# Designing a minibinder for a LytTR DNA-binding domain

The target is a LytTR family transcriptional regulator DNA-binding domain-containing protein from Phocaeicola plebeius; the sequence here may be just one domain.

Target sequence: MGNLRVLHSNHIGYFKYISTKKSWEIALTDGSFVRLKGNLRAKNLCAYNDRFIQIHQSYIINIQYLCMIQNNHCIMYPPFHHIYELCISQKYKRELTAYFYQF

Starting binder, 93 residues: RKIYYNFHIPVPEEEMDEELKKKIEELAEKYGAEYPPYPFTDEKGEKKYSVGFLLEKKEGESDEEFRQRIIELIKEFAGEDNPQAKEYLKKLQ

Predicted starting complex, target first:
Amino acid sequence: MGNLRVLHSNHIGYFKYISTKKSWEIALTDGSFVRLKGNLRAKNLCAYNDRFIQIHQSYIINIQYLCMIQNNHCIMYPPFHHIYELCISQKYKRELTAYFYQF
Amino acid sequence: RKIYYNFHIPVPEEEMDEELKKKIEELAEKYGAEYPPYPFTDEKGEKKYSVGFLLEKKEGESDEEFRQRIIELIKEFAGEDNPQAKEYLKKLQ
Repeated sequence: MGNLRVLHSNHIGYFKYISTKKSWEIALTDGSFVRLKGNLRAKNLCAYNDRFIQIHQSYIINIQYLCMIQNNHCIMYPPFHHIYELCISQKYKRELTAYFYQF
Repeated sequence: RKIYYNFHIPVPEEEMDEELKKKIEELAEKYGAEYPPYPFTDEKGEKKYSVGFLLEKKEGESDEEFRQRIIELIKEFAGEDNPQAKEYLKKLQ
């Protein structure tokens, strides 16, 4: 769990896997990033909080900030509203949509 | 499987006083919601807070009961005249 234990989950917008570093990076609400230890896997991160949902092999989002799904991308609420790289792979799409109330 | 609903309402920075912050905390507790009021600058350069609520459908709660809990939270926080609240309520009702 490393640095993840000292962060409030509501300050975490998404996780991005950085292949050149072989580690996950956290995007925080203040615009900063925190790199995690290289031994953490997506399964470990998702287990930290039920709101952390994997959408892609390289992306895990905090659904607190999920605004909509458009063109196979997660569009986020502020302060993550300018992030355009959060693509959803087909493997994760059905599971992601099942977490949300449909009216 | 857990079922969620979340919404955010922008609040101008000058309107985010201690009274409103307390009201947000009280509403989150009352409705079983999590909230993060986070500052941002909108596309016009105006500073705002994004006040978000995340609700989880309770075990044993019907879809209709969950929908009403969401509706009541939106109305109690922002009122029916708030432009963003109107958009959410239109979809929920």

The target's site spans helical residues, including N10, I63, Q64, Y65 and Y99, and loop residues, including D50, R51, Y77, P78, Y101 and F103. All structures and effects described here are computed predictions, not measurements.

Mutations are always in the binder. Each variant is built on and compared with the current lead, initially the starting binder.

## 1. K2E and Y4F

Q: K2 forms a salt bridge with target D50. Y4, in the first strand, packs against target R51, I63, Y99 and F100. What do K2E and Y4F do?

A: Predicted affinity falls. F4 keeps its backbone hydrogen bonds but packs only against target I63. E2 replaces the salt bridge with neighboring negative charges, a likely cost.

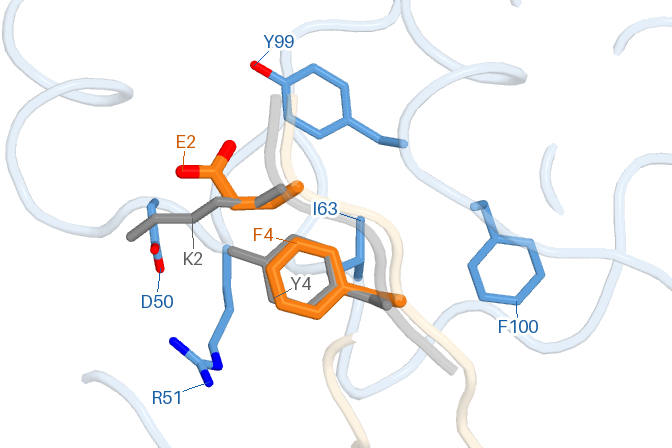
K2E and Y4F near target D50, R51 and I63, with old side chains gray, new ones orange and target residues blue. Only one of the repeated predictions is pictured each time, with dashes for its possible hydrogen bonds; the text follows the consensus of the predictions, so the two can differ.

## 2. N6L and L54M

Q: N6 hydrogen-bonds to the target backbone at I63, Q64 and L66, while L54 rests against target R51 and Q64. How do N6L and L54M fare?

A: The predicted loss is large, with no reliable bound arrangement. Leucine's side chain cannot make asparagine's hydrogen bonds, but methionine may also be responsible.

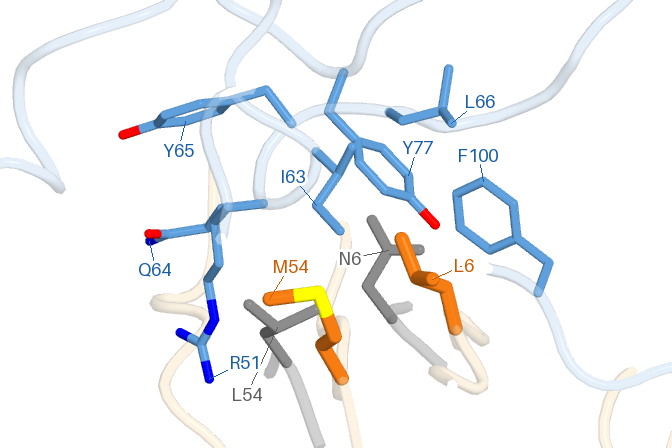
N6L and L54M beside target R51, I63, Q64 and L66.

## 3. Y4F and N6P

Q: Y4 lies against target I63 and Y99, and N6 bonds to the backbone around target Q64. What about Y4F with N6P?

A: Predicted affinity rises, making this the current lead. F4 packs against target D50, R51, I63 and Y99. P6 meets target Q64 and F100, and its backbone hydrogen-bonds to target Y77. Proline's compact, rigid ring may suit this partly nonpolar spot, though neither mutation is tested alone.

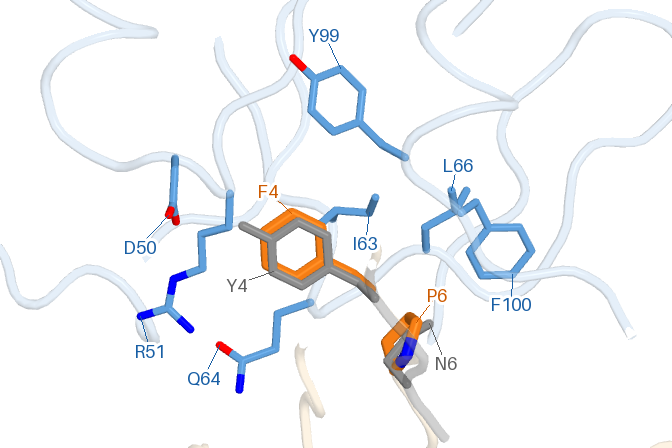
Y4F and N6P among target I63, Q64, Y99 and F100.

## 4. H8A and E34S

Q: H8 hydrogen-bonds to target Q64's backbone and touches target Y65 and Y77. E34, in the second strand, pairs with target R51. What follows H8A and E34S?

A: This variant is less likely to bind, by the model. A8 retains only target Y77, and S34 makes no lasting contact. Both short side chains give up polar interactions, so either could matter.

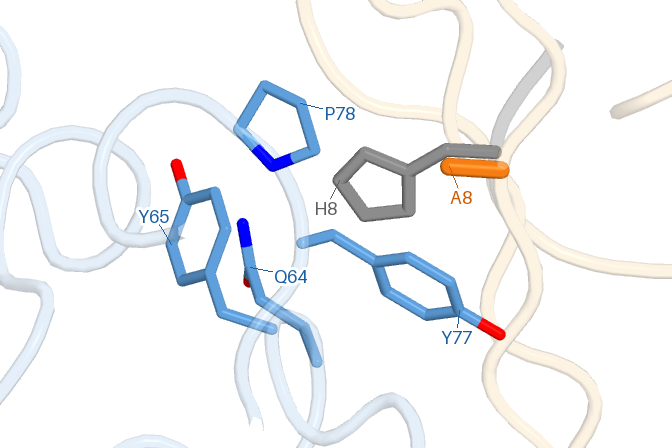
H8A near target Q64, Y65 and Y77.

## 5. R1K and H8W

Q: R1 rests on target A98, and H8 sits against target Q64, Y65 and Y77. What happens with R1K and H8W?

A: Predicted affinity falls sharply. K1 only grazes target A98. W8 packs against target Y77 and P78 without the hydrogen bond to Q64, suggesting that a larger ring cannot replace histidine's fit.

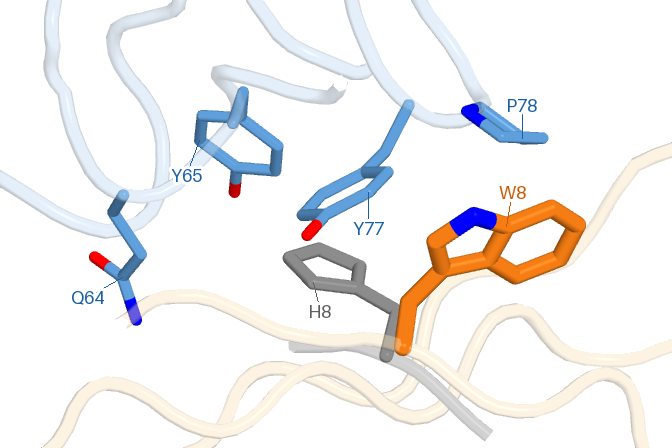
H8W near target Q64, Y77 and P78.

## 6. P6K and E34R

Q: P6 contacts target Q64, F100 and Y77, and E34 bridges to target R51. What do P6K and E34R bring?

A: They bring a large predicted loss, and the model cannot place the binder confidently. Lysine puts charge into a partly nonpolar spot, while R34 probably repels target R51.

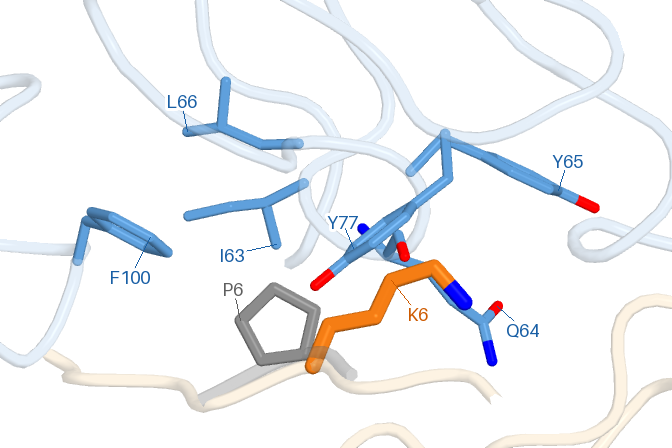
P6K near target Q64 and F100, with the variant overlaid on the earlier pose.

## 7. P6E and E34R

Q: At those same contacts, how does P6E with E34R compare with the current lead?

A: Again, predicted affinity falls steeply and no dependable pose emerges. The shared E34R is a suspect, although position 6 may tolerate neither charge.

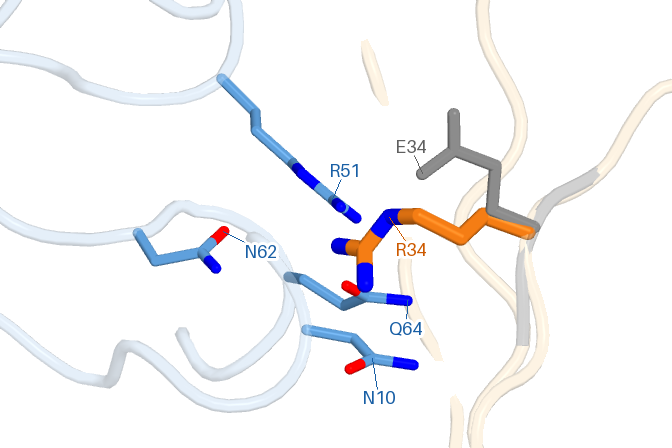
E34R near target R51 and Q64, with the variant overlaid on the earlier pose.

## 8. I3Y and F4I

Q: I3 touches target Y101, and F4 packs against target D50, R51, I63 and Y99. What comes of I3Y and F4I?

A: The result is a predicted loss. Y3 still touches target Y101, but I4 keeps only backbone hydrogen bonds. Binder K2 and Y88 also lose their bonds to target D50 and Y77. Isoleucine probably cannot fill the aromatic ring's space.

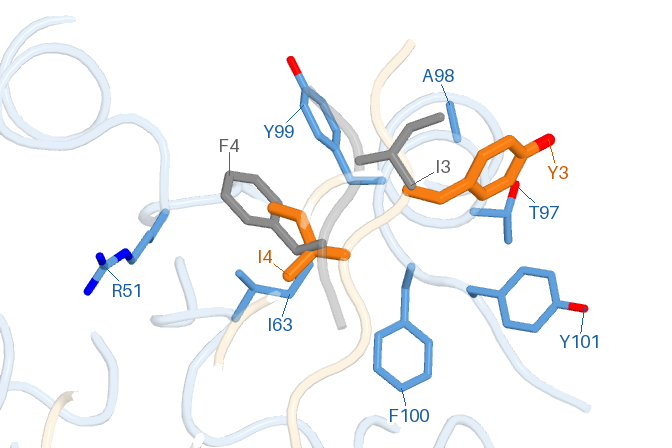
I3Y and F4I near target I63, Y99 and Y101.

## 9. R67E and I70L

Q: In the second helix, R67 lies against target F103, while I70 has no consistent target contact. What do R67E and I70L do?

A: Binding becomes much less likely, by the model. E67 trades target F103 for packing and a hydrogen bond with Y101, and L70 stays uninvolved. Leaving F103 may be costly, or L70 may disturb the binder's own packing.

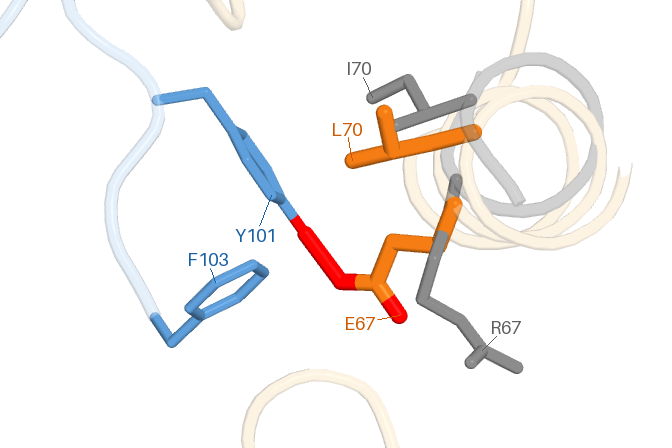
R67E and I70L near target Y101 and F103.

## 10. R1M and E34H

Q: R1 touches target A98, and E34 pairs with target R51. How do R1M and E34H fare?

A: Predicted affinity falls. M1 adds contact with target Y99 and H34's backbone bonds to target N10, but binder Y5 leaves target Y101. The R51 salt bridge also disappears, a plausible cost consistent with the other substitutions of E34.

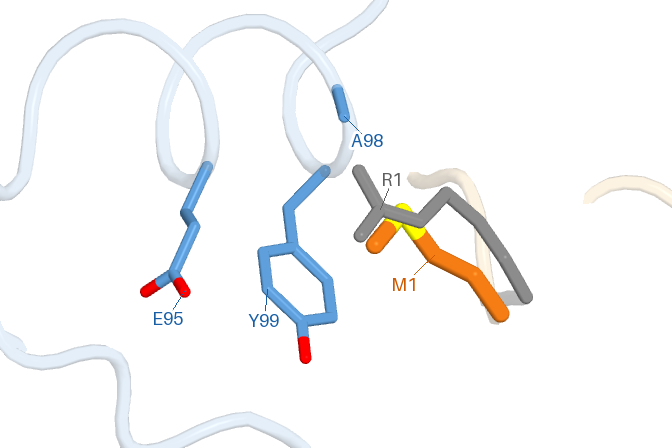
R1M near target A98 and Y99.

## 11. P36T and R67L

Q: P36, in the second strand, packs against target N10 and Q64, and R67 against target F103. What follows P36T and R67L?

A: A large predicted gain makes this the current lead. T36 hydrogen-bonds to target Q64, and L67 offers target F103 a nonpolar partner. Binder E56 also gains a salt bridge with target R51. Both substitutions plausibly match their neighbors better, but their contributions cannot be separated.

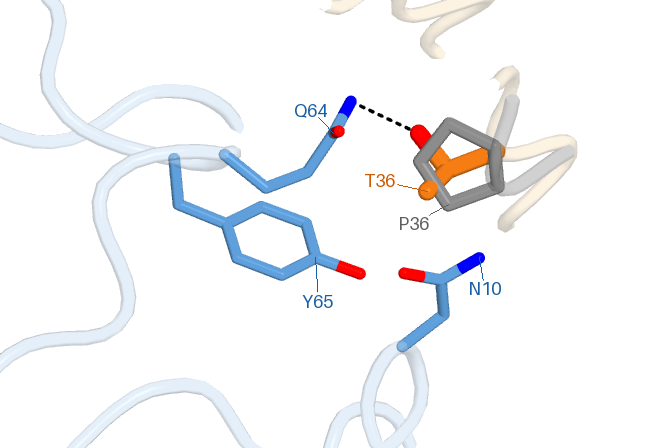
P36T beside target N10, Q64 and Y65.

## 12. F7L and F66D

Q: F7 just brushes target Y77, while F66, in the second helix, packs against target Y101. What about F7L and F66D?

A: Predicted affinity falls a long way. L7 remains marginal, and D66 contacts target F103 instead of Y101. Binder K2, F4 and P6 each lose some packing. Replacing an aromatic ring with a charge beside these target aromatics probably unsettles the interface.

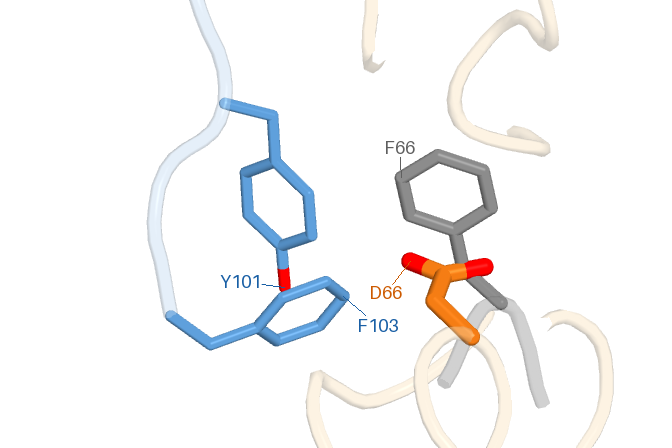
F66D near target Y101 and F103, with the old binder overlaid on the new pose.

## 13. Y38Q and F40Y

Q: Y38 packs against target N10, H11 and T29, and F40 against target P78 and H81. What happens with Y38Q and F40Y?

A: Predicted affinity is essentially unchanged, so the current lead stays. Q38 hydrogen-bonds to target T29, Y65 and the N10 backbone, while Y40 keeps only target P78. The new bonds may offset lost packing.

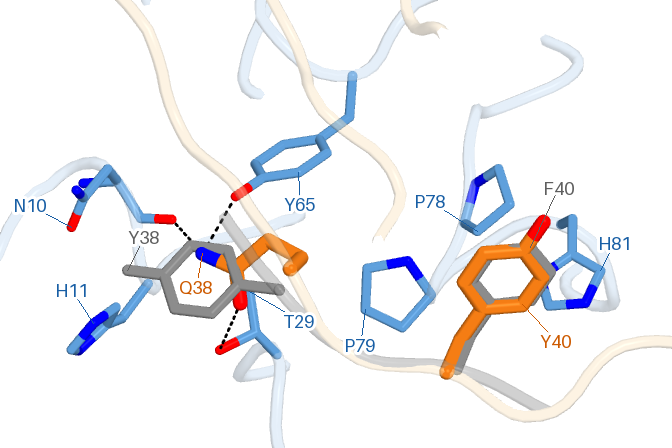
Y38Q and F40Y near target N10, T29, Y65 and P78.

## 14. Y38A and S50D

Q: Y38 covers target N10, H11 and T29, and binder S50, in the third strand, touches target P78. What do Y38A and S50D bring?

A: The model predicts a loss. A38 hardly reaches the target, binder D50 still touches target P78, and binder F40 loses target H81. Alanine is probably too short, though aspartate's charge could also hurt.

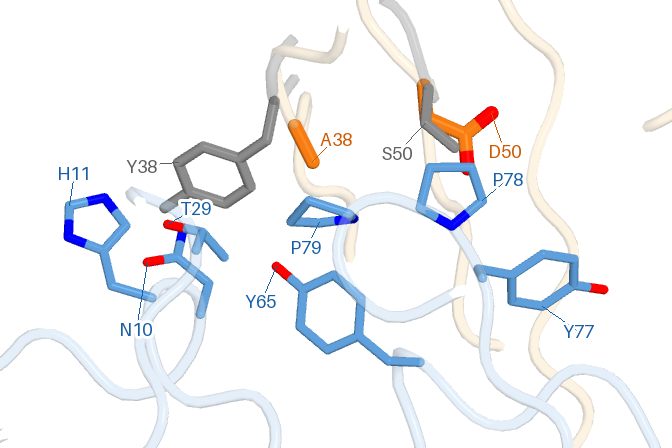
Y38A and S50D near target N10, T29 and P78.

## 15. P37A and D63N

Q: P37 has no regular target contact. Binder D63 packs against target Y101 and bonds to it through its own backbone. How do P37A and D63N fare?

A: This variant is more likely to bind, by the model, and becomes the current lead. Neither new residue holds a target contact, so the contacts do not explain the gain.

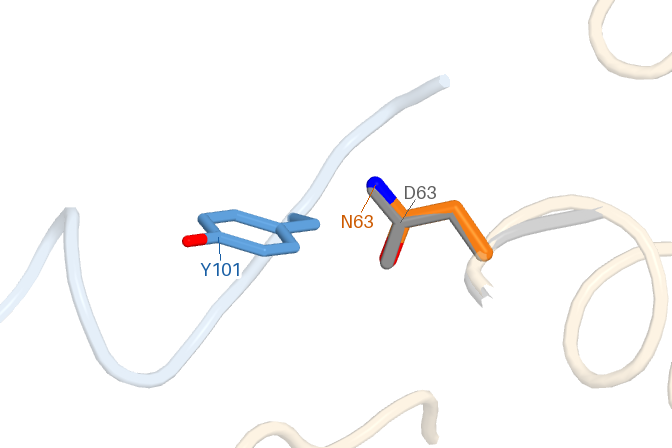
D63N near target Y101.

## 16. P6L and Y38Q

Q: P6 packs against target I63, Q64 and F100. Y38 contacts target N10, T29 and P79 and hydrogen-bonds to target H11. What follows P6L and Y38Q?

A: Predicted affinity falls, and the current lead stays. L6 keeps target Q64 but swaps I63 and F100 for L66 and Y77. Q38 hydrogen-bonds to target N10 and Y65. Since Y38Q appears in a neutral variant on an earlier lead, losing proline is the likelier cause.

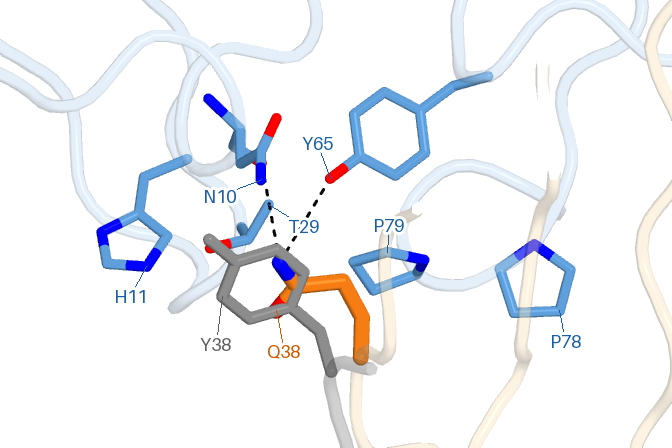
Y38Q near target N10, H11 and Y65.

## What this target wants

Variant 15 is the best overall, carrying Y4F, N6P, P36T, P37A, D63N and R67L. Its interface is confidently modelled, with a large predicted gain over the start.

Final binder: RKIFYPFHIPVPEEEMDEELKKKIEELAEKYGAEYTAYPFTDEKGEKKYSVGFLLEKKEGESNEEFLQRIIELIKEFAGEDNPQAKEYLKKLQ

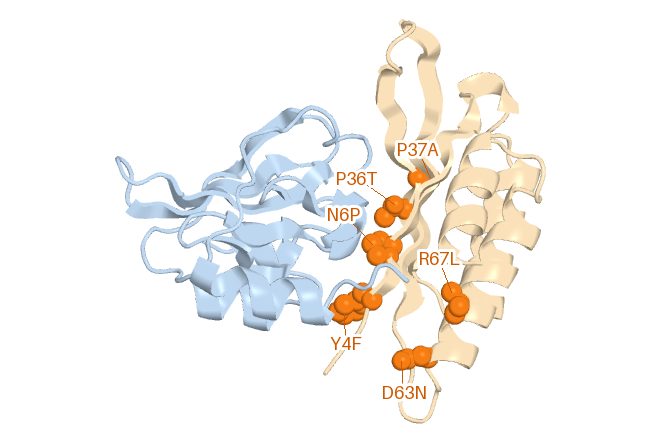
The final complex, with the target pale blue, the binder pale orange and changed side chains as orange spheres.

Because mutations come in pairs, individual preferences remain inferences. In the binder's first strand, the predictions favor an aromatic ring at 4 against target I63 and Y99, proline at 6 against target I63 and F100, and histidine at 8 bonding to target Q64's backbone.

The second strand suits threonine at 36 beside target Q64 and a far-reaching tyrosine, or perhaps glutamine, at 38 near target N10 and T29. Target Y101 and F103 appear to prefer nonpolar partners, such as binder F66 and L67.

The predictions also favor complementary charges: binder K2 opposite target D50, and binder E34 opposite target R51. They argue against reversing those charges, placing charge at binder position 6, adding acids at 66 or 67, and shrinking the side chains at 8 or 38 to alanine.